# Side-chain changes in a minibinder against a DUF6916 protein

The target was a DUF6916 domain-containing protein from Alphaproteobacteria.

Target sequence: MLLLKPEDFEAWVGKQVRVATIPHAVEVTLVEVKRANYVHDLRDPFSLFFESPLGVSLIDGNYEFDCGKGGPHVIAITQLKPQGDRRVYQAVFN

Starting binder sequence: SRKELEELVEKAFEYLREYMKVLRKIGDPEALELVREMERAVSEFIKEQKRIKDDEEFERFAERVLNQYNFYAAKYLKYLDEKEEEESQ

Folding the sequences together gives this model.
Amino acid sequence: MLLLKPEDFEAWVGKQVRVATIPHAVEVTLVEVKRANYVHDLRDPFSLFFESPLGVSLIDGNYEFDCGKGGPHVIAITQLKPQGDRRVYQAVFN
Amino acid sequence: SRKELEELVEKAFEYLREYMKVLRKIGDPEALELVREMERAVSEFIKEQKRIKDDEEFERFAERVLNQYNFYAAKYLKYLDEKEEEESQ
């Protein structure tokens, strides 16, 4: 749906999430749903944070994620600085 | 409704332009590259929007616009966080 809510993703926290990539799907872990005060009032803004092992790398862009109520969803992510042996990604819903 | 989606799309463009305004004021090469990306995206969306007559097609278009708005919001916030961290060091 166009205006997803943080509640739509909370059941997936801590779980592996399939991401439709070519030639094969990869898995990442949804590690956090974080409510935030971004500049916009469409809905309650929030972020999703995902992690992957270093051997999995998703460049910034849109991917189909198999998580969230009514999924799968096309979600835009950016890759943040790695944390130790993990790659970290953020999806912003503003 | 189609009108509500049109208003949402226009608001997304408005906020992208506000991000660009802040980035232009900072003016470093990374900020200006992000402005160029955002300008191109908005320009292409406006051209595409003019061709869409069907309400279902417009709904799919609006979803793409909002996804790209979220993408650029994420890149904007990432850039600002990185710049603030550099200034604190």
């Amino acid at each position: 749906m166009l205006l997803l809510k943080p509640e739509d993703f909370e059941a997936w926290v801590g779980k592996q999430v399939r991401v439709a990539t070519i030639p094969h799907a990869v898995e990442v872990t949804l590690v956090e749903v974080k409510r935030a005060n971004y500049v916009h009032d469409l809905r309650d803004p929030f972020s999703l944070f995902f992690e992957s092992p270093l051997g999995v790398s998703l460049i910034d862009g849109n991917y189909e994620f198999d998580c969230g109520k009514g999924g799968p969803h096309v979600i835009a992510i950016t890759q943040l600085k790695p944390q130790g042996d993990r790659r970290v990604y953020q999806a912003v819903f503003n | 409704s189609r009108k509500e989606l049109e208003e949402l799309v226009e608001k997304a463009f408005e906020y992208l332009r506000e991000y660009m305004k802040v980035l232009r004021k900072i003016g470093d090469p990374e900020a200006l590259e992000l402005v160029r990306e955002m300008e191109r995206a908005v320009s292409e969306f406006i051209k595409e929007q003019k061709r869409i007559k069907d309400d279902e097609e417009f709904e799919r278009f609006a979803e793409r616009v909002l996804n790209q708005y979220n993408f650029y919001a994420a890149k904007y916030l990432k850039y600002l966080d990185e710049k603030e961290e550099e200034e604190s060091q």

All structures and binding effects described here were predicted by computation, not measured at the bench.

## Step 1: serine in place of Lys11

Serine at binder position 11 was flagged for a possible loss of predicted affinity. Lys11, on helix 1, had made no steady contact with the target, and the variant could not be placed reliably, so the contacts did not explain the loss. The starting design remained the parent sequence.

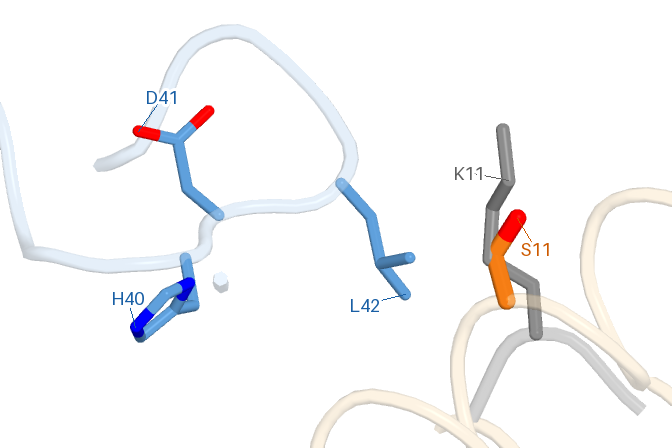
Serine (orange) in place of Lys11 (gray), with target His40, Asp41 and Leu42 (blue). The close-ups each come from a single predicted structure, whose polar contacts are dashed; the description keeps to bonds found in a majority of the models.

## Step 2: alanine in place of Leu5, glutamine in place of Ala62, isoleucine in place of Asn70

Computationally, the binder carrying Ala5, Gln62 and Ile70 bound far worse than the parent sequence and was dropped. Leu5 had rested against target Leu2, which Ala62 only grazed. Asn70 had met target Val92 and hydrogen-bonded to the backbone of target Asn94, a bond no isoleucine side chain can make. That may have mattered, but the variant's position was uncertain and no change was tested alone.

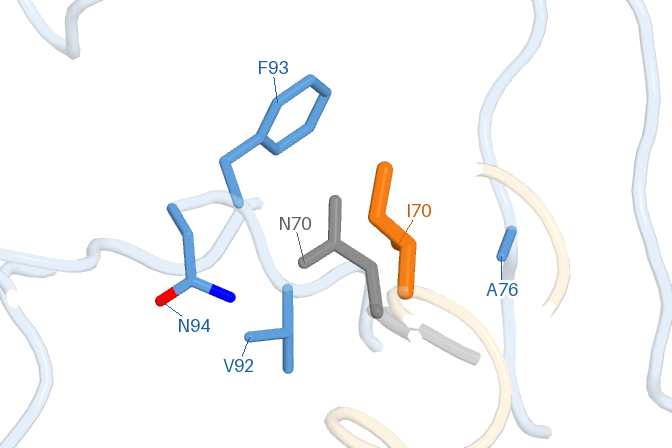
Isoleucine in place of Asn70, with target Val92, Phe93 and Asn94.

## Step 3: aspartate in place of Tyr69

The Asp69 variant was predicted to bind better. On helix 3, Tyr69 had leaned on target Asn94 and hydrogen-bonded to it. Aspartate instead formed a salt bridge with target Arg43, suggesting that a complementary charge was worth more here than a ring. Nearby, binder Ala73 took over from Leu77 against target Val92, and binder Gln68 lost its bond to target Asn62. Asp69 was kept.

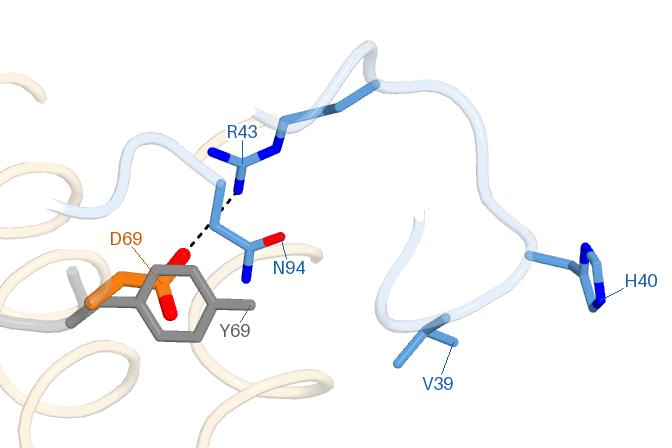
Aspartate in place of Tyr69, with target His40, Arg43 and Asn94.

## Step 4: arginine in place of Lys78

Arginine at 78 registered a possible gain in predicted affinity. It preserved the lysine's interactions with the target: a salt bridge to Asp60, packing against Thr78 and a hydrogen bond to the Gln79 backbone. It also reached target Leu80, while binder Ala74 settled against target Thr78. The broad guanidinium group probably added packing without sacrificing charge. Arg78 joined the parent sequence.

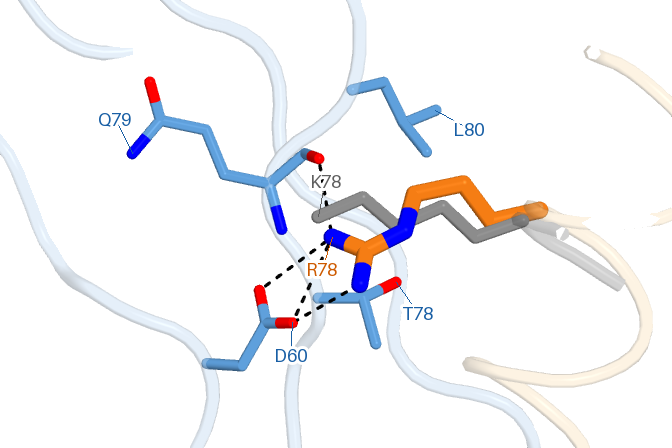
Arginine in place of Lys78, with target Asp60, Thr78, Gln79 and Leu80.

## Step 5: leucine in place of Glu59, isoleucine in place of Asn67, arginine in place of Asp81

In the calculations, the binder with Leu59, Ile67 and Arg81 bound more favorably than the parent sequence. Neither Glu59 nor Asp81 had engaged the target steadily. Now Leu59 brushed target Leu2, and the long Arg81 reached target Leu80 and hydrogen-bonded to target Gln90. Position 67 traded a hydrogen bond to target Asn62 for hydrophobic contact with target Val74. All three were carried forward, their contributions unresolved.

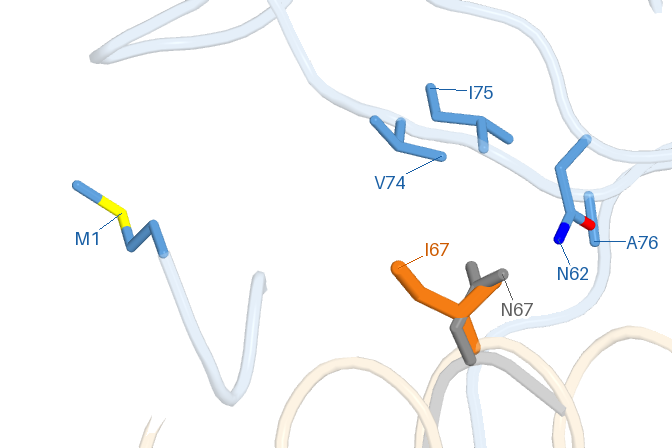
Isoleucine in place of Asn67, with target Asn62, Val74 and Ala76.

## Step 6: isoleucine in place of Leu66, glutamine in place of Leu77

The variant with Ile66 and Gln77 came out as a better predicted binder. Position 66 shifted its packing from target Leu2 to Arg43. Leu77 had lain against target Val92 in the parent sequence, whereas the glutamine amide hydrogen-bonded to target Tyr38 and Gln90, polar partners that leucine could not satisfy. Binder Leu8 also picked up target Leu42. Both changes were kept.

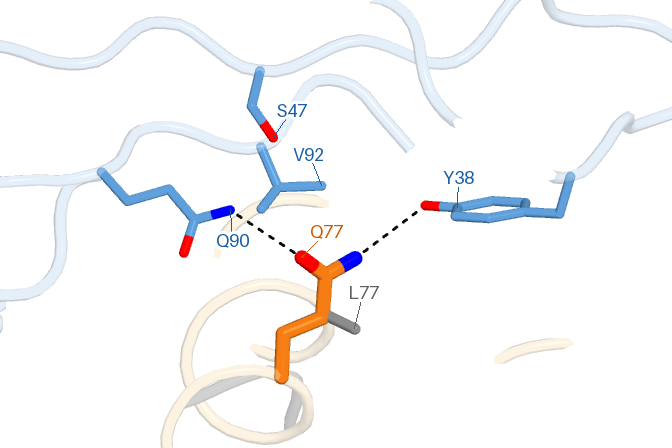
Glutamine in place of Leu77, with target Tyr38, Gln90 and Val92.

## Step 7: tyrosine in place of Ala74, alanine in place of Glu85

Tyr74 with Ala85 raised a flag for a large predicted loss of affinity. Ala74 had nestled against target Thr78 and Val92, and Glu85 had formed a salt bridge with target Lys81. No dependable complex emerged, so crowding by the ring and loss of the charge pair were only plausible explanations. Neither change was retained.

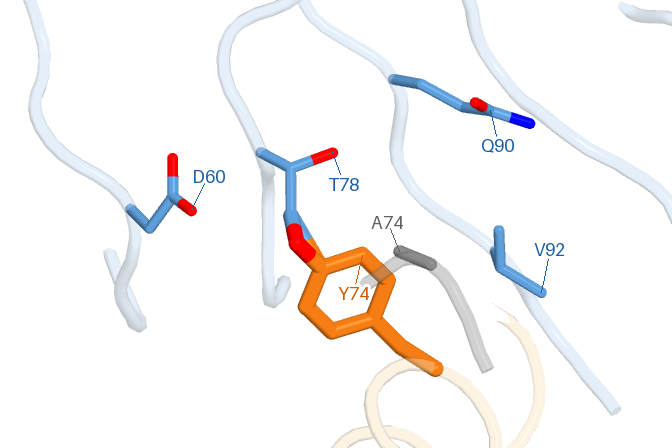
Tyrosine in place of Ala74, with target Thr78, Gln90 and Val92.

## Step 8: tryptophan in place of Asp69

As modelled, the Trp69 binder bound less well than the parent sequence. Asp69 had paired with target Arg43 and, by now, hydrogen-bonded to target Asn94; the indole merely lay against the latter. Despite some new contacts elsewhere, helix 1 lost packing against target Leu3, Leu42 and Arg43. As with tyrosine, an aromatic ring seemed a poor substitute for the charge, and Asp69 stayed.

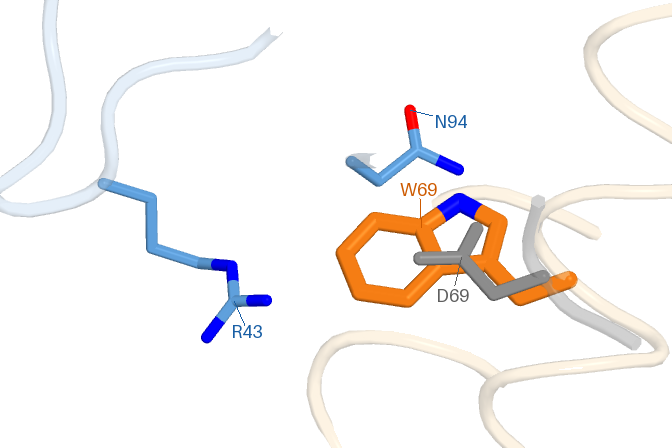
Tryptophan in place of Asp69, with target Arg43 and Asn94.

## Step 9: arginine in place of Lys47

The Arg47 variant was expected to bind about as well as the parent sequence. This helix 2 position had no lasting target contact with either side chain, and the charge was unchanged. Lys47 was left in place.

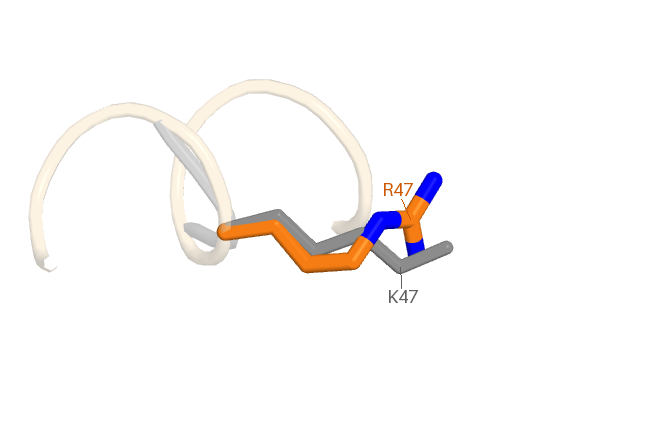
Arginine in place of Lys47, with no target residue close enough to draw.

## Step 10: glutamate in place of Leu8

Glutamate at 8 signalled a possible drop in computed affinity. Leu8 had tucked against target Leu3, Leu42 and Arg43. Glutamate exchanged that packing for a salt bridge and a backbone hydrogen bond with the same arginine. The polar bonds apparently did not repay the lost hydrophobic contact, so Leu8 remained.

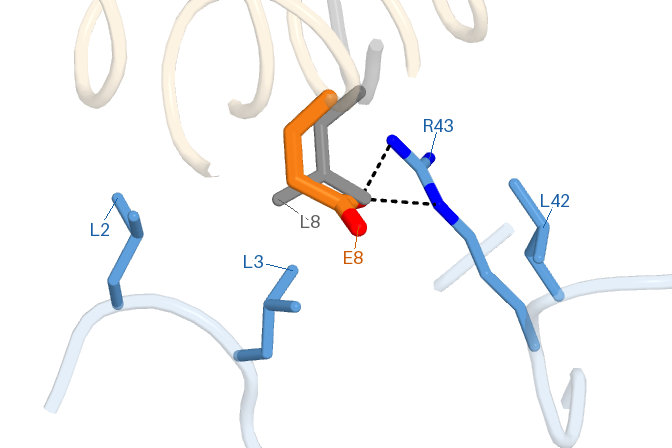
Glutamate in place of Leu8, with target Leu3, Leu42 and Arg43.

## Step 11: glutamate in place of Gln68, tyrosine in place of Ala74, lysine in place of Arg81

Computationally, the binder carrying Glu68, Tyr74 and Lys81 bound far less favorably and was discarded. Gln68 and Arg81 had hydrogen-bonded to target Asn62 and Gln90, respectively, and Ala74 had fitted against target Thr78 and Val92. Once again a Tyr74 variant could not be positioned with confidence. That suggested too little room for a ring, although tyrosine was never tried alone.

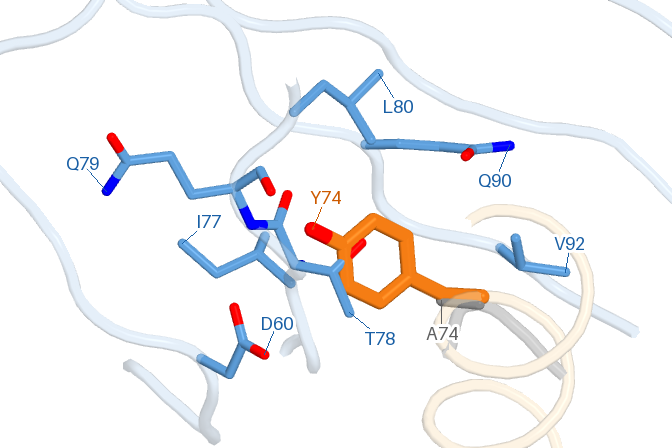
Tyrosine in place of Ala74, overlaid on the earlier design's pose, with target Thr78, Gln90 and Val92.

## Step 12: leucine in place of Gln77, glutamate in place of Arg78

With Leu77 and Glu78, predicted binding was far worse. Leucine packed against target Tyr38 and Val92 but gave up glutamine's hydrogen bonds. Glu78 only skimmed target Gln79, losing arginine's backbone bond there and its hold on target Asp60, Thr78 and Leu80. Binder Lys75 paired with that aspartate instead. Reversing the charge beside an acidic residue probably hurt, though its share was not isolated. Both changes were rejected.

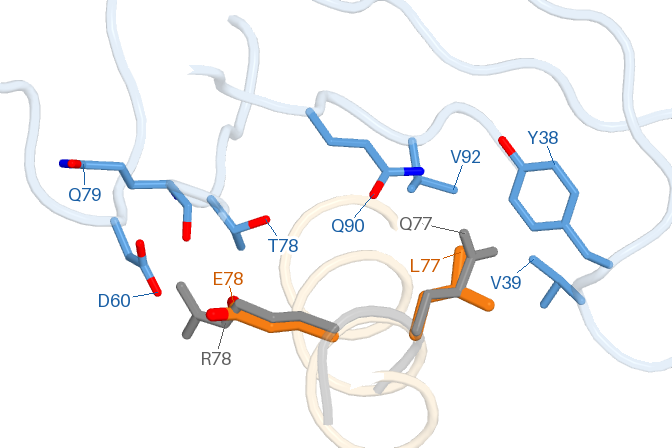
Leucine in place of Gln77 and glutamate in place of Arg78, with target Tyr38, Asp60, Gln79 and Val92.

## Step 13: leucine in place of Ile66

Restoring Leu66 was marked as possibly neutral for predicted affinity. Its packing moved from target Arg43 back to Leu2, and either arrangement seemed to serve. Because this undid half of step 6 at no evident cost, Gln77 was the likely source of that gain. The parent sequence kept Ile66.

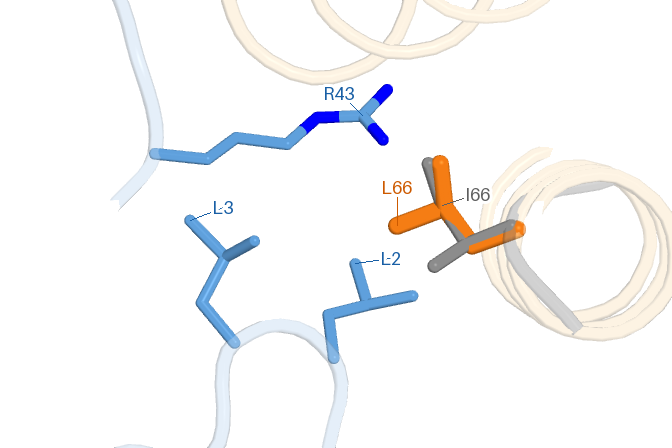
Leucine in place of Ile66, with target Leu2, Leu3 and Arg43.

## Step 14: leucine in place of Ile67

In the model, the Leu67 binder bound comparably to the parent sequence. Isoleucine had contacted target Val74, while leucine spread across target Asn62, Val74, Ile75 and Ala76. Binder Gln68, however, lost its hydrogen bond to target Asn62, perhaps offsetting the broader packing. Ile67 stayed.

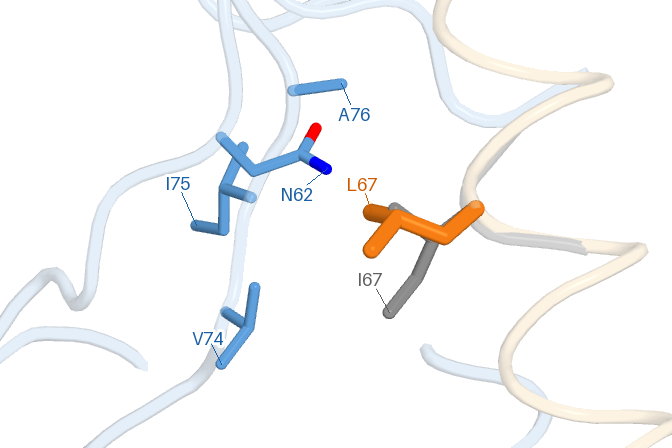
Leucine in place of Ile67, with target Asn62, Val74, Ile75 and Ala76.

## Step 15: isoleucine in place of Glu7 and of Phe71

The variant with Ile7 and Ile71 was predicted to bind much worse. Ile7 packed against target Leu42, which glutamate had hardly reached. But Phe71 had covered target Asp60, Gly61, Ala76 and Thr78, and Ile71 retained only the alanine. Binder Gln68 also let go of target Asn62. Losing the flat ring seemed the likelier cause, though the changes were not separated. Neither was kept.

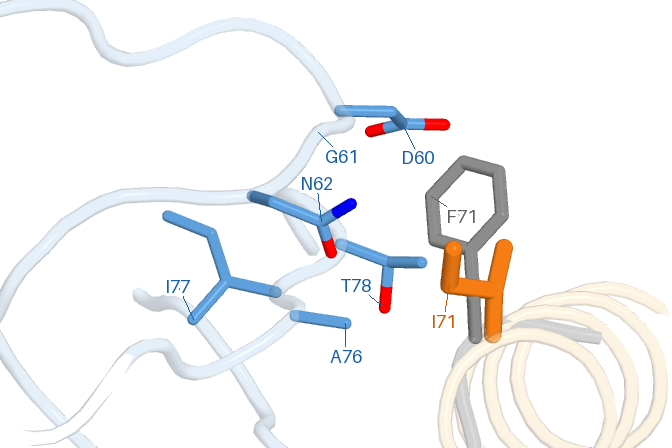
Isoleucine in place of Phe71, with target Asp60, Gly61, Ala76 and Thr78.

## Step 16: glutamate in place of Ile66, glutamine in place of Asp69, aspartate in place of Arg81

Together, Glu66, Gln69 and Asp81 were flagged for a possible loss of modelled affinity. Glu66 touched target Leu2 and formed a salt bridge with target Arg43, where isoleucine had simply packed. Gln69, though, lost aspartate's bonds to target Arg43 and Asn94, and Asp81 lost arginine's bond to target Gln90. Helix 1 shed packing too. The relocated salt bridge apparently could not cover those losses, and the parent sequence stood.

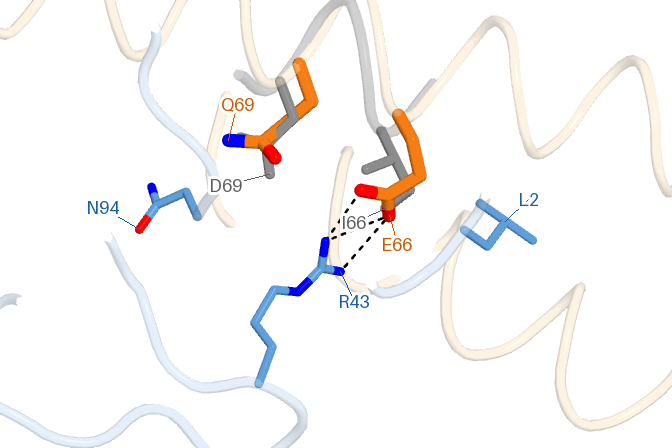
Glutamate in place of Ile66 and glutamine in place of Asp69, with target Leu2, Arg43 and Asn94.

## The resulting design and what the target favored

The best design came from step 6: SRKELEELVEKAFEYLREYMKVLRKIGDPEALELVREMERAVSEFIKEQKRIKDDEEFLRFAERVIIQDNFYAAKYQRYLREKEEEESQ

It carried Leu59, Ile66, Ile67, Asp69, Gln77, Arg78 and Arg81, and was predicted to bind far better than the start, through a confidently modelled interface.

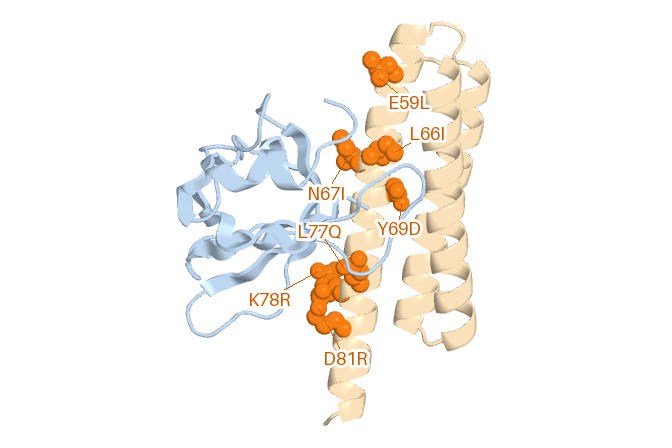
The final complex, with the target pale blue, the binder pale orange and the changed side chains as orange spheres.

The predictions favored an interface carried by binder helix 3 and supported by helix 1. The clearest preferences were aspartate at 69 facing target Arg43, arginine at 78 spanning target Asp60 and Leu80, glutamine at 77 bonding to target Tyr38 and Gln90, and hydrophobic leucine at 8 against target Leu3 and Leu42. Lysine also beat serine at 11, and in the final complex it paired with target Asp41.

Grouped changes argued, less firmly, for a binder with an amide at 70, an aromatic ring at 71, a small residue at 74 and arginine at 81. Leucine or isoleucine served at 66 and 67. The predictions weighed against an acid at 8 and aromatics at 69, and probably against bulk at 74 and negative charge at 78.